# Lab notebook: a minibinder against a deazaflavin-dependent oxidoreductase

The binder covers a surface built from a helix at the target's N-terminus, a nearby loop rich in arginine, and a short stretch farther along the chain where a loop runs into another helix. It is greasy in the middle and largely positive around it. The target is a deazaflavin-dependent oxidoreductase of the nitroreductase family from Pseudonocardia, possibly one domain of it. The binder is a 63-residue minibinder.

The structures are computed models, and every change in binding is likewise a prediction, not a measurement.

Target sequence: MDREQLRQLNQQMAQRIATAEPAPLVDGGYALRVVRTTGRTSGEPRDVPLAVIARDGRRYLVAPRARRDWVANLDAHPACSILGEDAPLTAVRRTDRTAALVALQYARTAHGPARSAFPFTPDALLDEVVAAMPEMAVFELVTTASTDSSTDSSAS

Starting binder: LNLSEFTLTKIIKYPDETDYIYKKKDGGFTDFLFFVITKEGIRIFAVIKDDDDDGPYFAYELI

Predicted structure:
């Protein structure tokens, strides 16, 4: 298998998610979305199908292993969006106990390959997940605040 | 799909599922097959992993 075949599968999956009715995202669960990032070297848009995890009214991305291309892209360029949503987003890297709880929630609700990718088992104690956080990446997705809502181009 | 091209390499048992993980013998598009056994049934995932690093992999549920 080569990188071009992987890119083609990525694009096919991203297109299916982008054109289908979005699965509902319920607090305590997750749903697949296409996240638009910026390539850390190229500066070009990168669309990647990712699970979006909902917890306590907030949304997150989780990499069970931090050495993922999309993690590096978001670390370099936190601005992102979810295709089908208008709001611009910022991916804020989290490493606190809340991030560990999000990772544990996802490991418990995911199945098969997504679950086994984590460096801990779903029955892990929270302190064990906290200790494993350096191997993982958790981002909170926050709406980017608009700074020009009061700025008026009255000079038209 | 031909299981003779895969070798069972790992079994992971969880309270709510058991995963049987098969690895492709000679490479190809699919690196692994996961047979995920739950009380609701069997789910099958094809996993494609980039060999060059710990970069992204994709898991696709087969019908």
């Amino acid at each position: 298998m080569d990188r071009e075949q992987l890119r083609q599968l990525n694009q096919q999956m991203a297109q299916r998610i982008a054109t289908a009715e979005p699965a509902p995202l319920v607090d305590g669960g997750y749903a697949l979305r296409v996240v638009r990032t910026t390539g850390r070297t190229s500066g070009e848009p990168r669309d990647v199908p990712l699970a979006v995890i909902a917890r306590d009214g907030r949304r997150y991305l989780v990499a069970p292993r931090a050495r993922r291309d999309w993690v590096a892209n978001l670390d370099a360029h936190p601005a992102c969006s979810i295709l089908g949503e208008d709001a611009p987003l910022t991916a804020v890297r989290r490493t606190d106990r809340t991030a560990a709880l999000v990772a544990l929630q996802y490991a418990r609700t995911a199945h098969g390959p997504a679950r086994s990718a984590f460096p801990f088992t779903p029955d892990a104690l929270l302190d064990e997940v906290v200790a494993a956080m350096p191997e993982m990446a958790v981002f909170e997705l926050v709406t980017t605040a608009s700074t020009d809502s009061s700025t008026d181009s009255s000079a038209s | 799909l031909n299981l003779s091209e895969f070798t069972l390499t790992k079994i992971i048992k969880y309270p709510d599922e058991t995963d049987y993980i098969y690895k492709k013998k000679d490479g190809g598009f699919t690196d692994f097959l996961f047979f995920v056994i739950t009380k609701e049934g069997i789910r099958i995932f094809a996993v494609i992993k980039d060999d060059d690093d710990d970069g992204p992999y994709f898991a696709y549920e087969l019908i």

On the target, Leu6, Leu9, Asn10 and Met13 line the helix, with Arg3 and Arg16 on it too. Arg67, Arg68 and Asp69 form the second patch; His111, Gly112, Pro113 and Arg115 form the third. The starting binder is the first incumbent.

## Trial 1: E17P + F34L + A59L

Together these three strand mutations are predicted to be strongly deleterious. In the incumbent, Glu17 hydrogen-bonds to the target's His111 and to the backbone of Gly112, and forms a salt bridge with Arg115. Phe34 and Ala59 pack on Pro113. The triple mutant has no reliable modelled placement. Proline cannot replace glutamate's charge, a likely part of the loss, but the three effects are not separated. The incumbent stays.

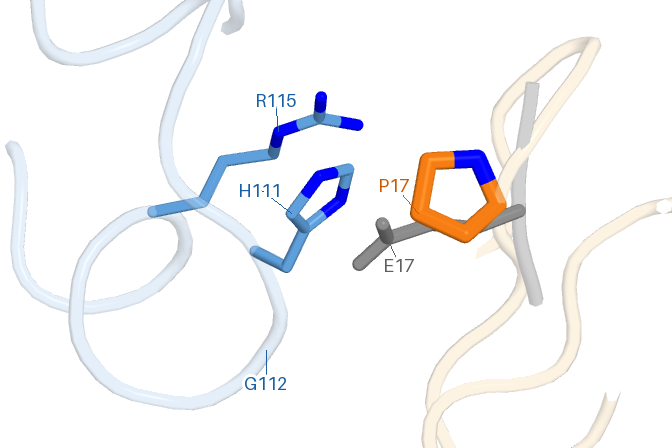
Close-up of E17P, old side chain gray and new one orange, with the target's His111, Gly112 and Arg115 in blue. The close-ups each come from a single predicted structure, whose polar contacts are dashed; the text goes by what most predictions agree on, which may be fewer bonds.

## Trial 2: D16N + P56N + F58I

Predicted binding is much weaker with this trio. Asp16, in a loop, forms a salt bridge with the target's Arg115; Pro56 packs on Arg68 and Asp69; Phe58, on the last strand, packs on Leu6 and Asn10. No trustworthy pose emerges for the mutant. Asparagine lacks the charge for the Arg115 bridge and isoleucine lacks an aromatic ring, so either could contribute. The incumbent stays.

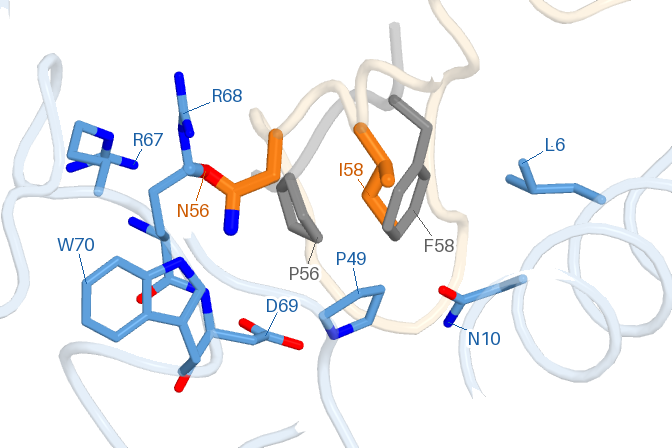
Close-up of P56N and F58I with the target's Leu6, Asn10, Pro49, Arg67, Arg68, Asp69 and Trp70.

## Trial 3: D16V

This single mutation is predicted to be strongly deleterious. Asp16 has one listed contact, its salt bridge with the target's Arg115. Valine is uncharged and cannot form it, which probably explains much of the damage, although the model offers no dependable pose to inspect. The incumbent stays.

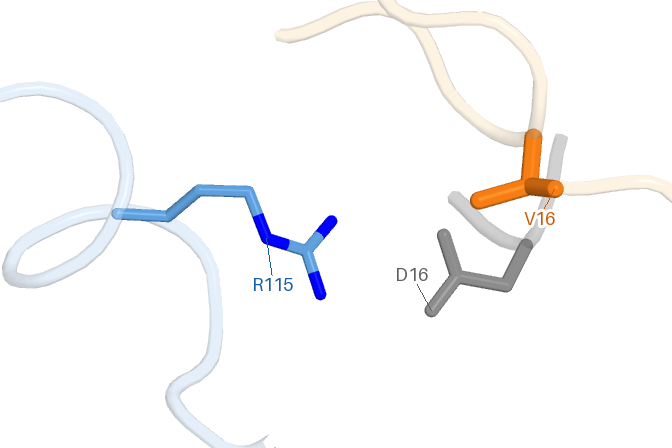
Close-up of D16V with the target's Arg115.

## Trial 4: D16N + I48F + F58L

The combination is predicted to be highly deleterious. Asp16 again gives up its charge opposite Arg115. Ile48, on the fourth strand, packs on the target's Met1, Leu6 and Leu9, and Phe58 sits against Leu6 and Asn10. The mutant's placement is too uncertain to read new contacts. Losing the Asp16 charge is a plausible contributor, while the shares of I48F and F58L stay unknown. The incumbent stays.

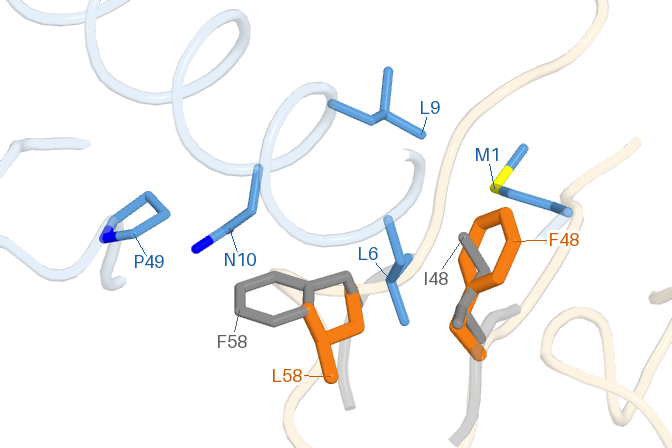
Close-up of I48F and F58L with the target's Met1, Leu6, Leu9, Asn10 and Pro49.

## Trial 5: I48L + Y57F

This pair is predicted to be neutral. Leu48 keeps all of Ile48's packing on the target's Met1, Leu6 and Leu9, as expected for a side chain of similar size and greasiness. Tyr57 had packed on Arg68 and Pro113 and hydrogen-bonded to Pro113's backbone; Phe57 packs on Leu6 instead. Gly55 also loses its backbone pairing with Arg67. The gains and losses appear to offset. The incumbent stays.

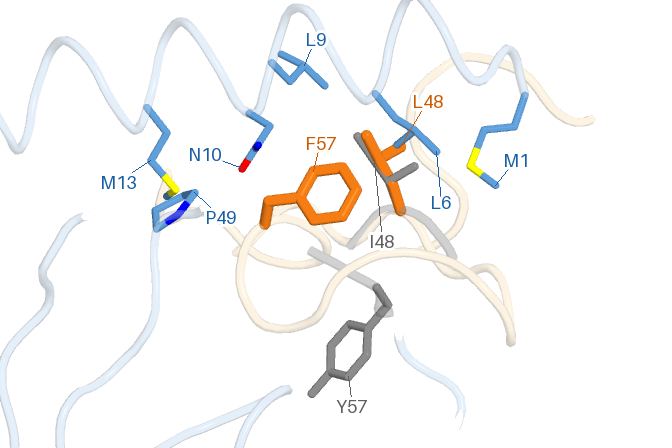
Close-up of I48L and Y57F with the target's Met1, Leu6, Leu9, Asn10, Met13 and Pro49.

## Trial 6: D31K

D31K is predicted to be beneficial. Asp31, on the third strand, had no steady target contact; Lys31 packs on the target's Met1, probably because its side chain is longer. Elsewhere Phe29 gains Arg3 and Phe58 gains Leu9 and Met13, while Tyr57 loses Pro113 and Gly55 its backbone bond with Arg67. The incumbent now carries D31K.

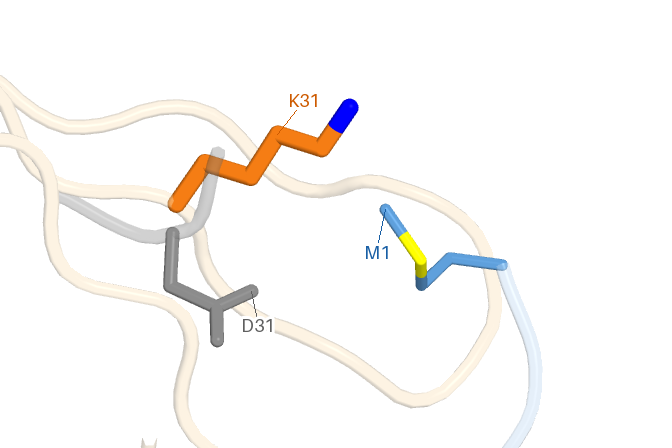
Close-up of D31K with the target's Met1.

## Trial 7: Y14H + F34Y + R43I

Predicted binding is much weaker for this trio. His14 still packs on the target's Arg115 but loses Pro122. Tyr34 keeps Phe34's packing on Gly112 and Pro113, and Ile43 packs on His111, which Arg43 had only grazed. Phe58 drops Met13. These modest shifts do not account for so large a loss, and no single mutation can be blamed. The D31K incumbent stays.

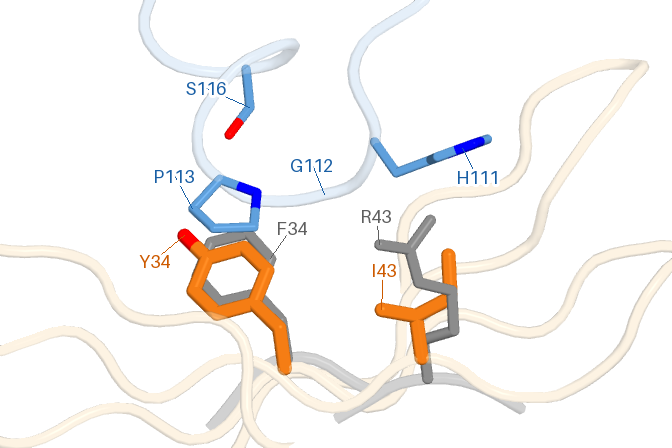
Close-up of F34Y and R43I with the target's His111, Gly112, Pro113 and Ser116.

## Trial 8: E17G + Y60F

This pair is predicted to be strongly deleterious. Glu17 offers the target hydrogen bonds at His111 and Gly112 and a salt bridge at Arg115; glycine has no side chain to make any of them, a likely source of harm. Tyr60 packs on Leu9 and Met13, and what Phe60 does is unclear because the pose is unreliable. The incumbent stays.

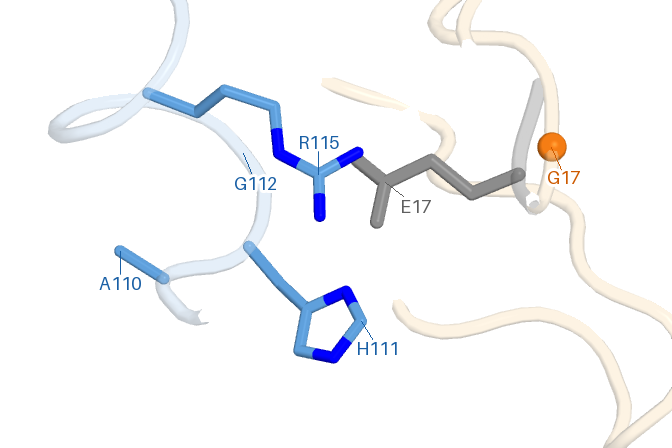
Close-up of E17G with the target's Ala110, His111, Gly112 and Arg115.

## Trial 9: F34Y + Y60E

Predicted binding is stronger. Tyr34 retains the packing on the target's Gly112 and Pro113. Glu60, on the last strand, gives up Leu9 but keeps Met13 and adds a salt bridge with Arg16, so opposite charge may be helping there. Arg43 also packs on His111, and Tyr57's backbone hydrogen-bonds to Asn10. The two mutations' shares are not isolated. The incumbent now carries D31K, F34Y and Y60E.

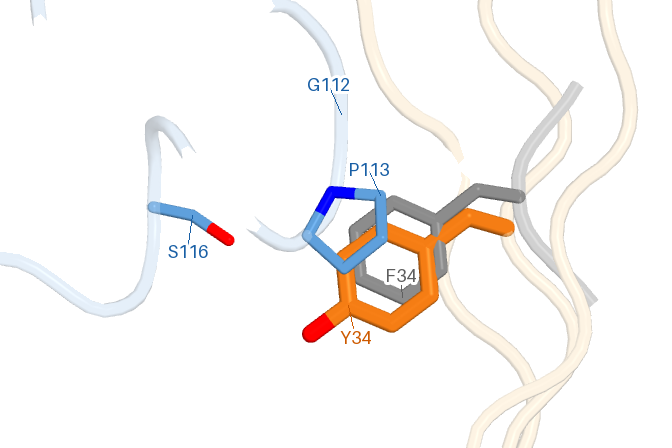
Close-up of F34Y with the target's Gly112, Pro113 and Ser116.

## Trial 10: Y57L + I63N

The pair is predicted to be neutral. Leu57 exchanges Tyr57's packing on the target's Arg68 for packing on Leu6, a natural partner for a greasy side chain, and keeps the backbone hydrogen bond to Asn10. Position 63, in the terminal loop, has no steady contact before or after. Lys31 gains Met1 while Phe58 loses Leu6. The incumbent stays.

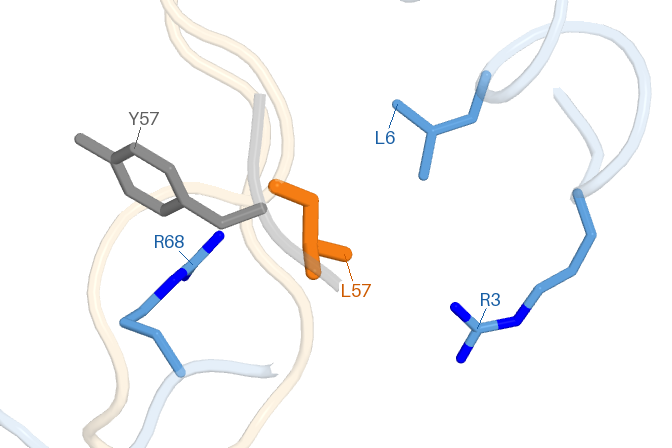
Close-up of Y57L with the target's Arg3, Leu6 and Arg68.

## Trial 11: I48V + D50A + P56I

This trio is predicted to be beneficial. Val48 keeps the packing on the target's Met1 and Leu6. Ala50 abandons Asp50's salt bridge with Arg3, and Ile56 only grazes Arg3, Leu6 and Asp69, where Pro56 had packed on Arg3. Gly55 gains a backbone pairing with Asp69, and Lys31 packs on Met1, but Tyr57 loses its backbone bond to Asn10. The contacts do not clearly explain the gain. The incumbent now carries D31K, F34Y, Y60E, I48V, D50A and P56I.

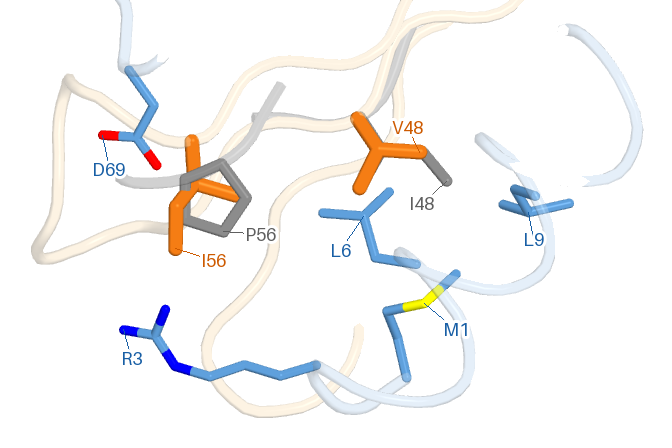
Close-up of I48V and P56I with the target's Met1, Arg3, Leu6, Leu9 and Asp69.

## Trial 12: K25P + A46F + Y57D

Predicted binding is essentially unchanged. Positions 25 and 46 touch nothing steadily on the target in either version. Asp57 forms salt bridges with the target's Arg3 and Arg68, as its charge allows, packs on Leu6 and makes a backbone hydrogen bond to Asn10. Against that, Lys31 loses Met1 and Gly55 loses its backbone bond with Arg67. New contacts and lost ones seem to balance. The incumbent stays.

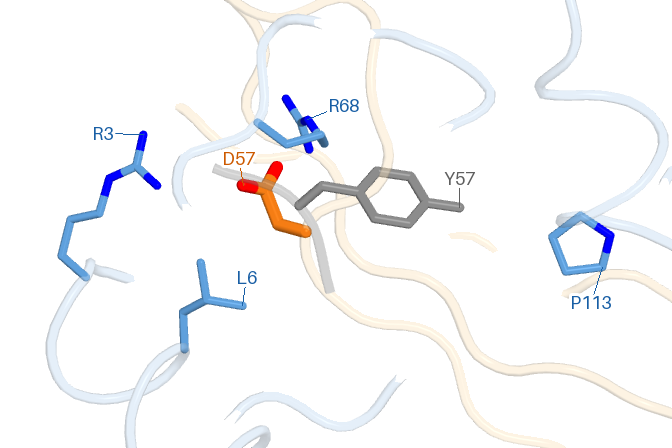
Close-up of Y57D with the target's Arg3, Leu6, Arg68 and Pro113.

## Trial 13: F29L + V36I + Y57F

The trio is predicted to be strongly deleterious, and the binder shifts on the surface. Phe29, on the third strand, packs on the target's Met1, Asp2, Arg3 and Leu6; the smaller Leu29 keeps only Asp2 and Arg3. Ile36 packs on Gly112, and Phe57 trades Arg68 for Met13 and Pro49. Glu17 loses His111 altogether. Reduced bulk at position 29 may contribute, but the mutations are not separated. The incumbent stays.

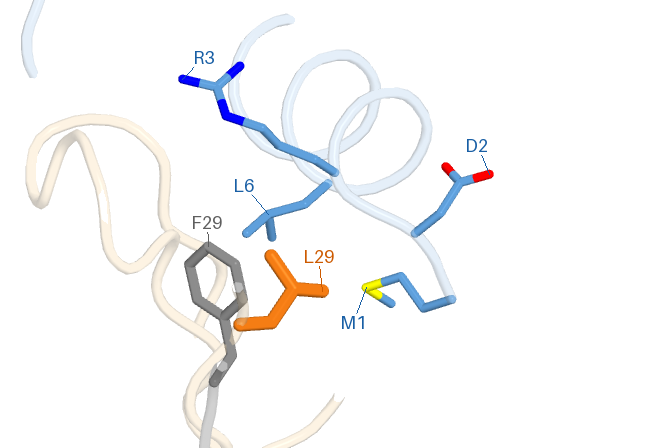
Close-up of F29L with the target's Met1, Asp2, Arg3 and Leu6.

## Trial 14: D19E + F29Y + F45R

Predicted binding is much weaker. Asp19 only skims the target's Gly112, whereas Phe29 packs on Met1, Asp2, Arg3 and Leu6, and Phe45 packs on His111 and Pro113. The mutant has no convincing pose. F45R puts a positive charge where a greasy ring had been, close to a positive part of the target, and that may hurt. The incumbent stays.

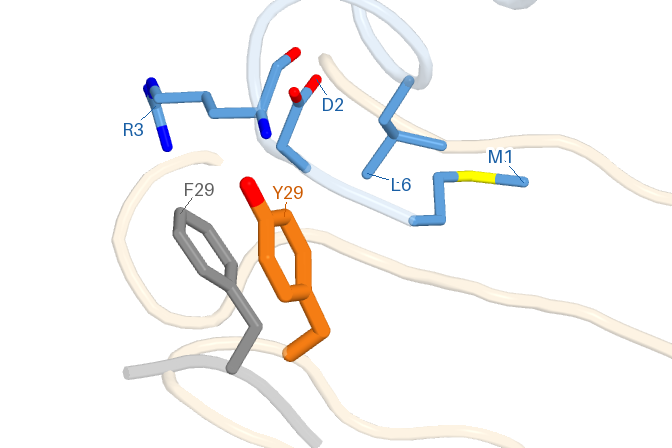
Close-up of F29Y with the target's Met1, Asp2, Arg3 and Leu6.

## Trial 15: D19E

Alone, D19E is predicted to be neutral. The longer Glu19 reaches more of the target than Asp19, hydrogen-bonding to the backbone of Gly112 and to Ser116. Phe45 adds packing on Gly112, but Arg43 loses its hydrogen bond to His111, a possible offset. D19E alone therefore does not account for the loss in trial 14. The incumbent stays.

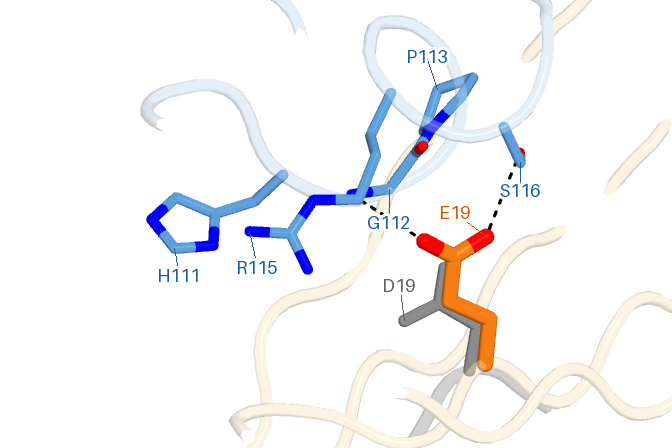
Close-up of D19E with the target's His111, Gly112, Pro113, Arg115 and Ser116.

## Trial 16: E17K + Y34F

This pair is predicted to be strongly deleterious. Lysine reverses the charge that Glu17 presents to the target's Arg115, so repulsion probably replaces attraction. Tyr34 packs on Gly112 and Pro113; Y34F restores the starting residue. The mutant's pose is too uncertain to show what either new side chain does. The incumbent stays.

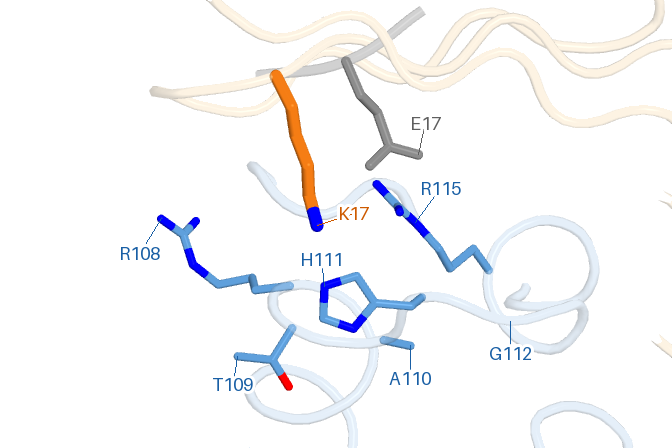
Close-up of E17K with the target's Arg108, Thr109, Ala110, His111, Gly112 and Arg115.

## Trial 17: D19T + Y34M + R43L

Predicted binding is much weaker again. Thr19 has no steady contact. Met34 still packs on the target's Gly112 and Pro113, and Leu43 on His111, though without Arg43's hydrogen bond, which leucine cannot make. Glu17 loses its bond to Gly112's backbone, and Asp26 loses Met1. Fewer polar contacts may matter, but the cause is not isolated. The incumbent stays.

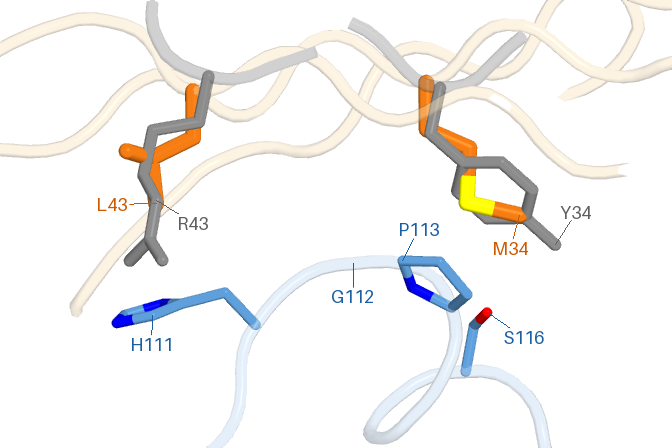
Close-up of Y34M and R43L with the target's His111, Gly112, Pro113 and Ser116.

## Trial 18: G55D

This loop mutation is predicted to be deleterious. Gly55 pairs backbone to backbone with the target's Arg67 and Asp69. Asp55 loses both bonds and sits against Asp69, where like charges likely repel. Ile56 gains packing on Arg3 and Leu6, evidently not enough to compensate. The incumbent stays.

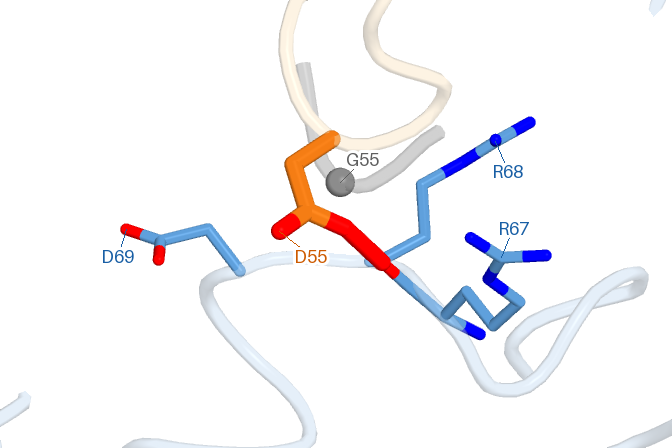
Close-up of G55D with the target's Arg67, Arg68 and Asp69.

## Trial 19: K31N + Y57E

The pair is predicted to be strongly deleterious. Asn31, shorter than lysine, loses the packing on the target's Met1. Glu57 forms a salt bridge with Arg68, in place of Tyr57's packing there. Asp26 also loses Met1, and Phe29 loses Arg3. Weaker contact around the target's N-terminus is a plausible reason, though the two mutations are not separated. The incumbent stays.

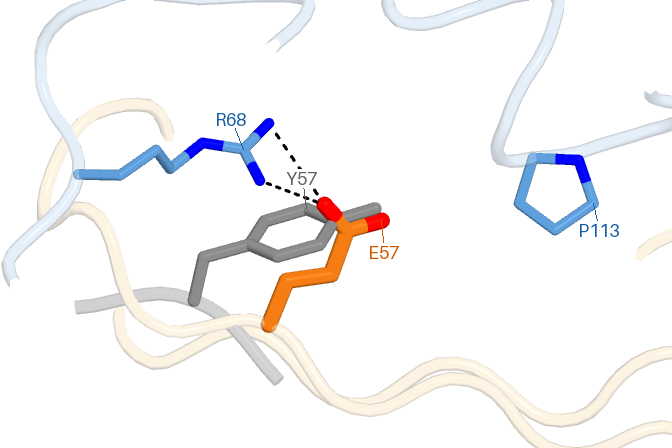
Close-up of Y57E with the target's Arg68 and Pro113.

## The final design

The best design is the incumbent from trial 11, carrying D31K, F34Y, I48V, D50A, P56I and Y60E. Its predicted binding is far stronger than the starting binder's, and its modelled interface is confident. Asp53 now forms a salt bridge with the target's Arg3, the residue Asp50 once engaged.

Final binder: LNLSEFTLTKIIKYPDETDYIYKKKDGGFTKFLYFVITKEGIRIFAVVKADDDDGIYFAEELI

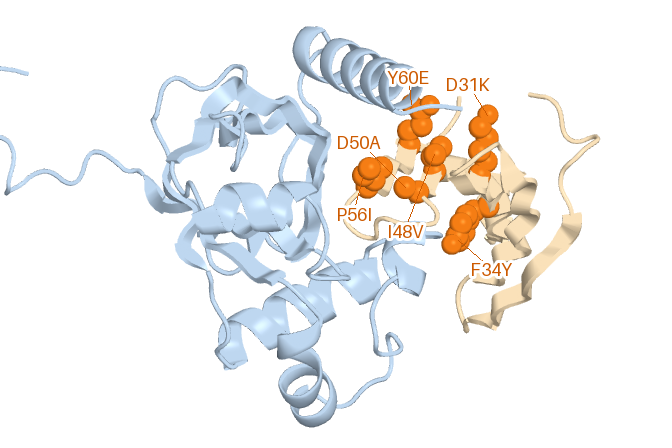
The whole final complex, target pale blue and binder pale orange, with the side chains that differ from the start as orange spheres.

## What this target wants from a binder

The predictions favor acids opposite the target's arginines. Asp16 facing Arg115 is the clearest case, since D16V fails alone. Glu17 serves Arg115, His111 and Gly112; proline, glycine and lysine there all accompany large losses, though always alongside other mutations. Glu60 facing Arg16 arrives with a gain it shares with F34Y.

The helix and N-terminus favor greasy contact. Phe58 covers Leu6, Leu9, Asn10 and Met13, and Phe29 covers Met1 to Arg3 and Leu6; every replacement tried at either accompanies a large loss, never in isolation. Position 48 appears to accept leucine or valine, while phenylalanine appears only in a failing trio. At position 31, a long lysine reaching Met1 is favored over aspartate.

Near Gly112 and Pro113, an aromatic at position 34 and Phe45 supply packing. Gly55 should stay small, keeping its backbone pairing and adding no negative charge beside Asp69. Position 57 looks tolerant: phenylalanine, leucine and aspartate each appear in a neutral trial.

What to avoid, on these predictions, is losing or reversing the acids facing Arg115, trimming the aromatics over the helix, and placing an acid against Asp69.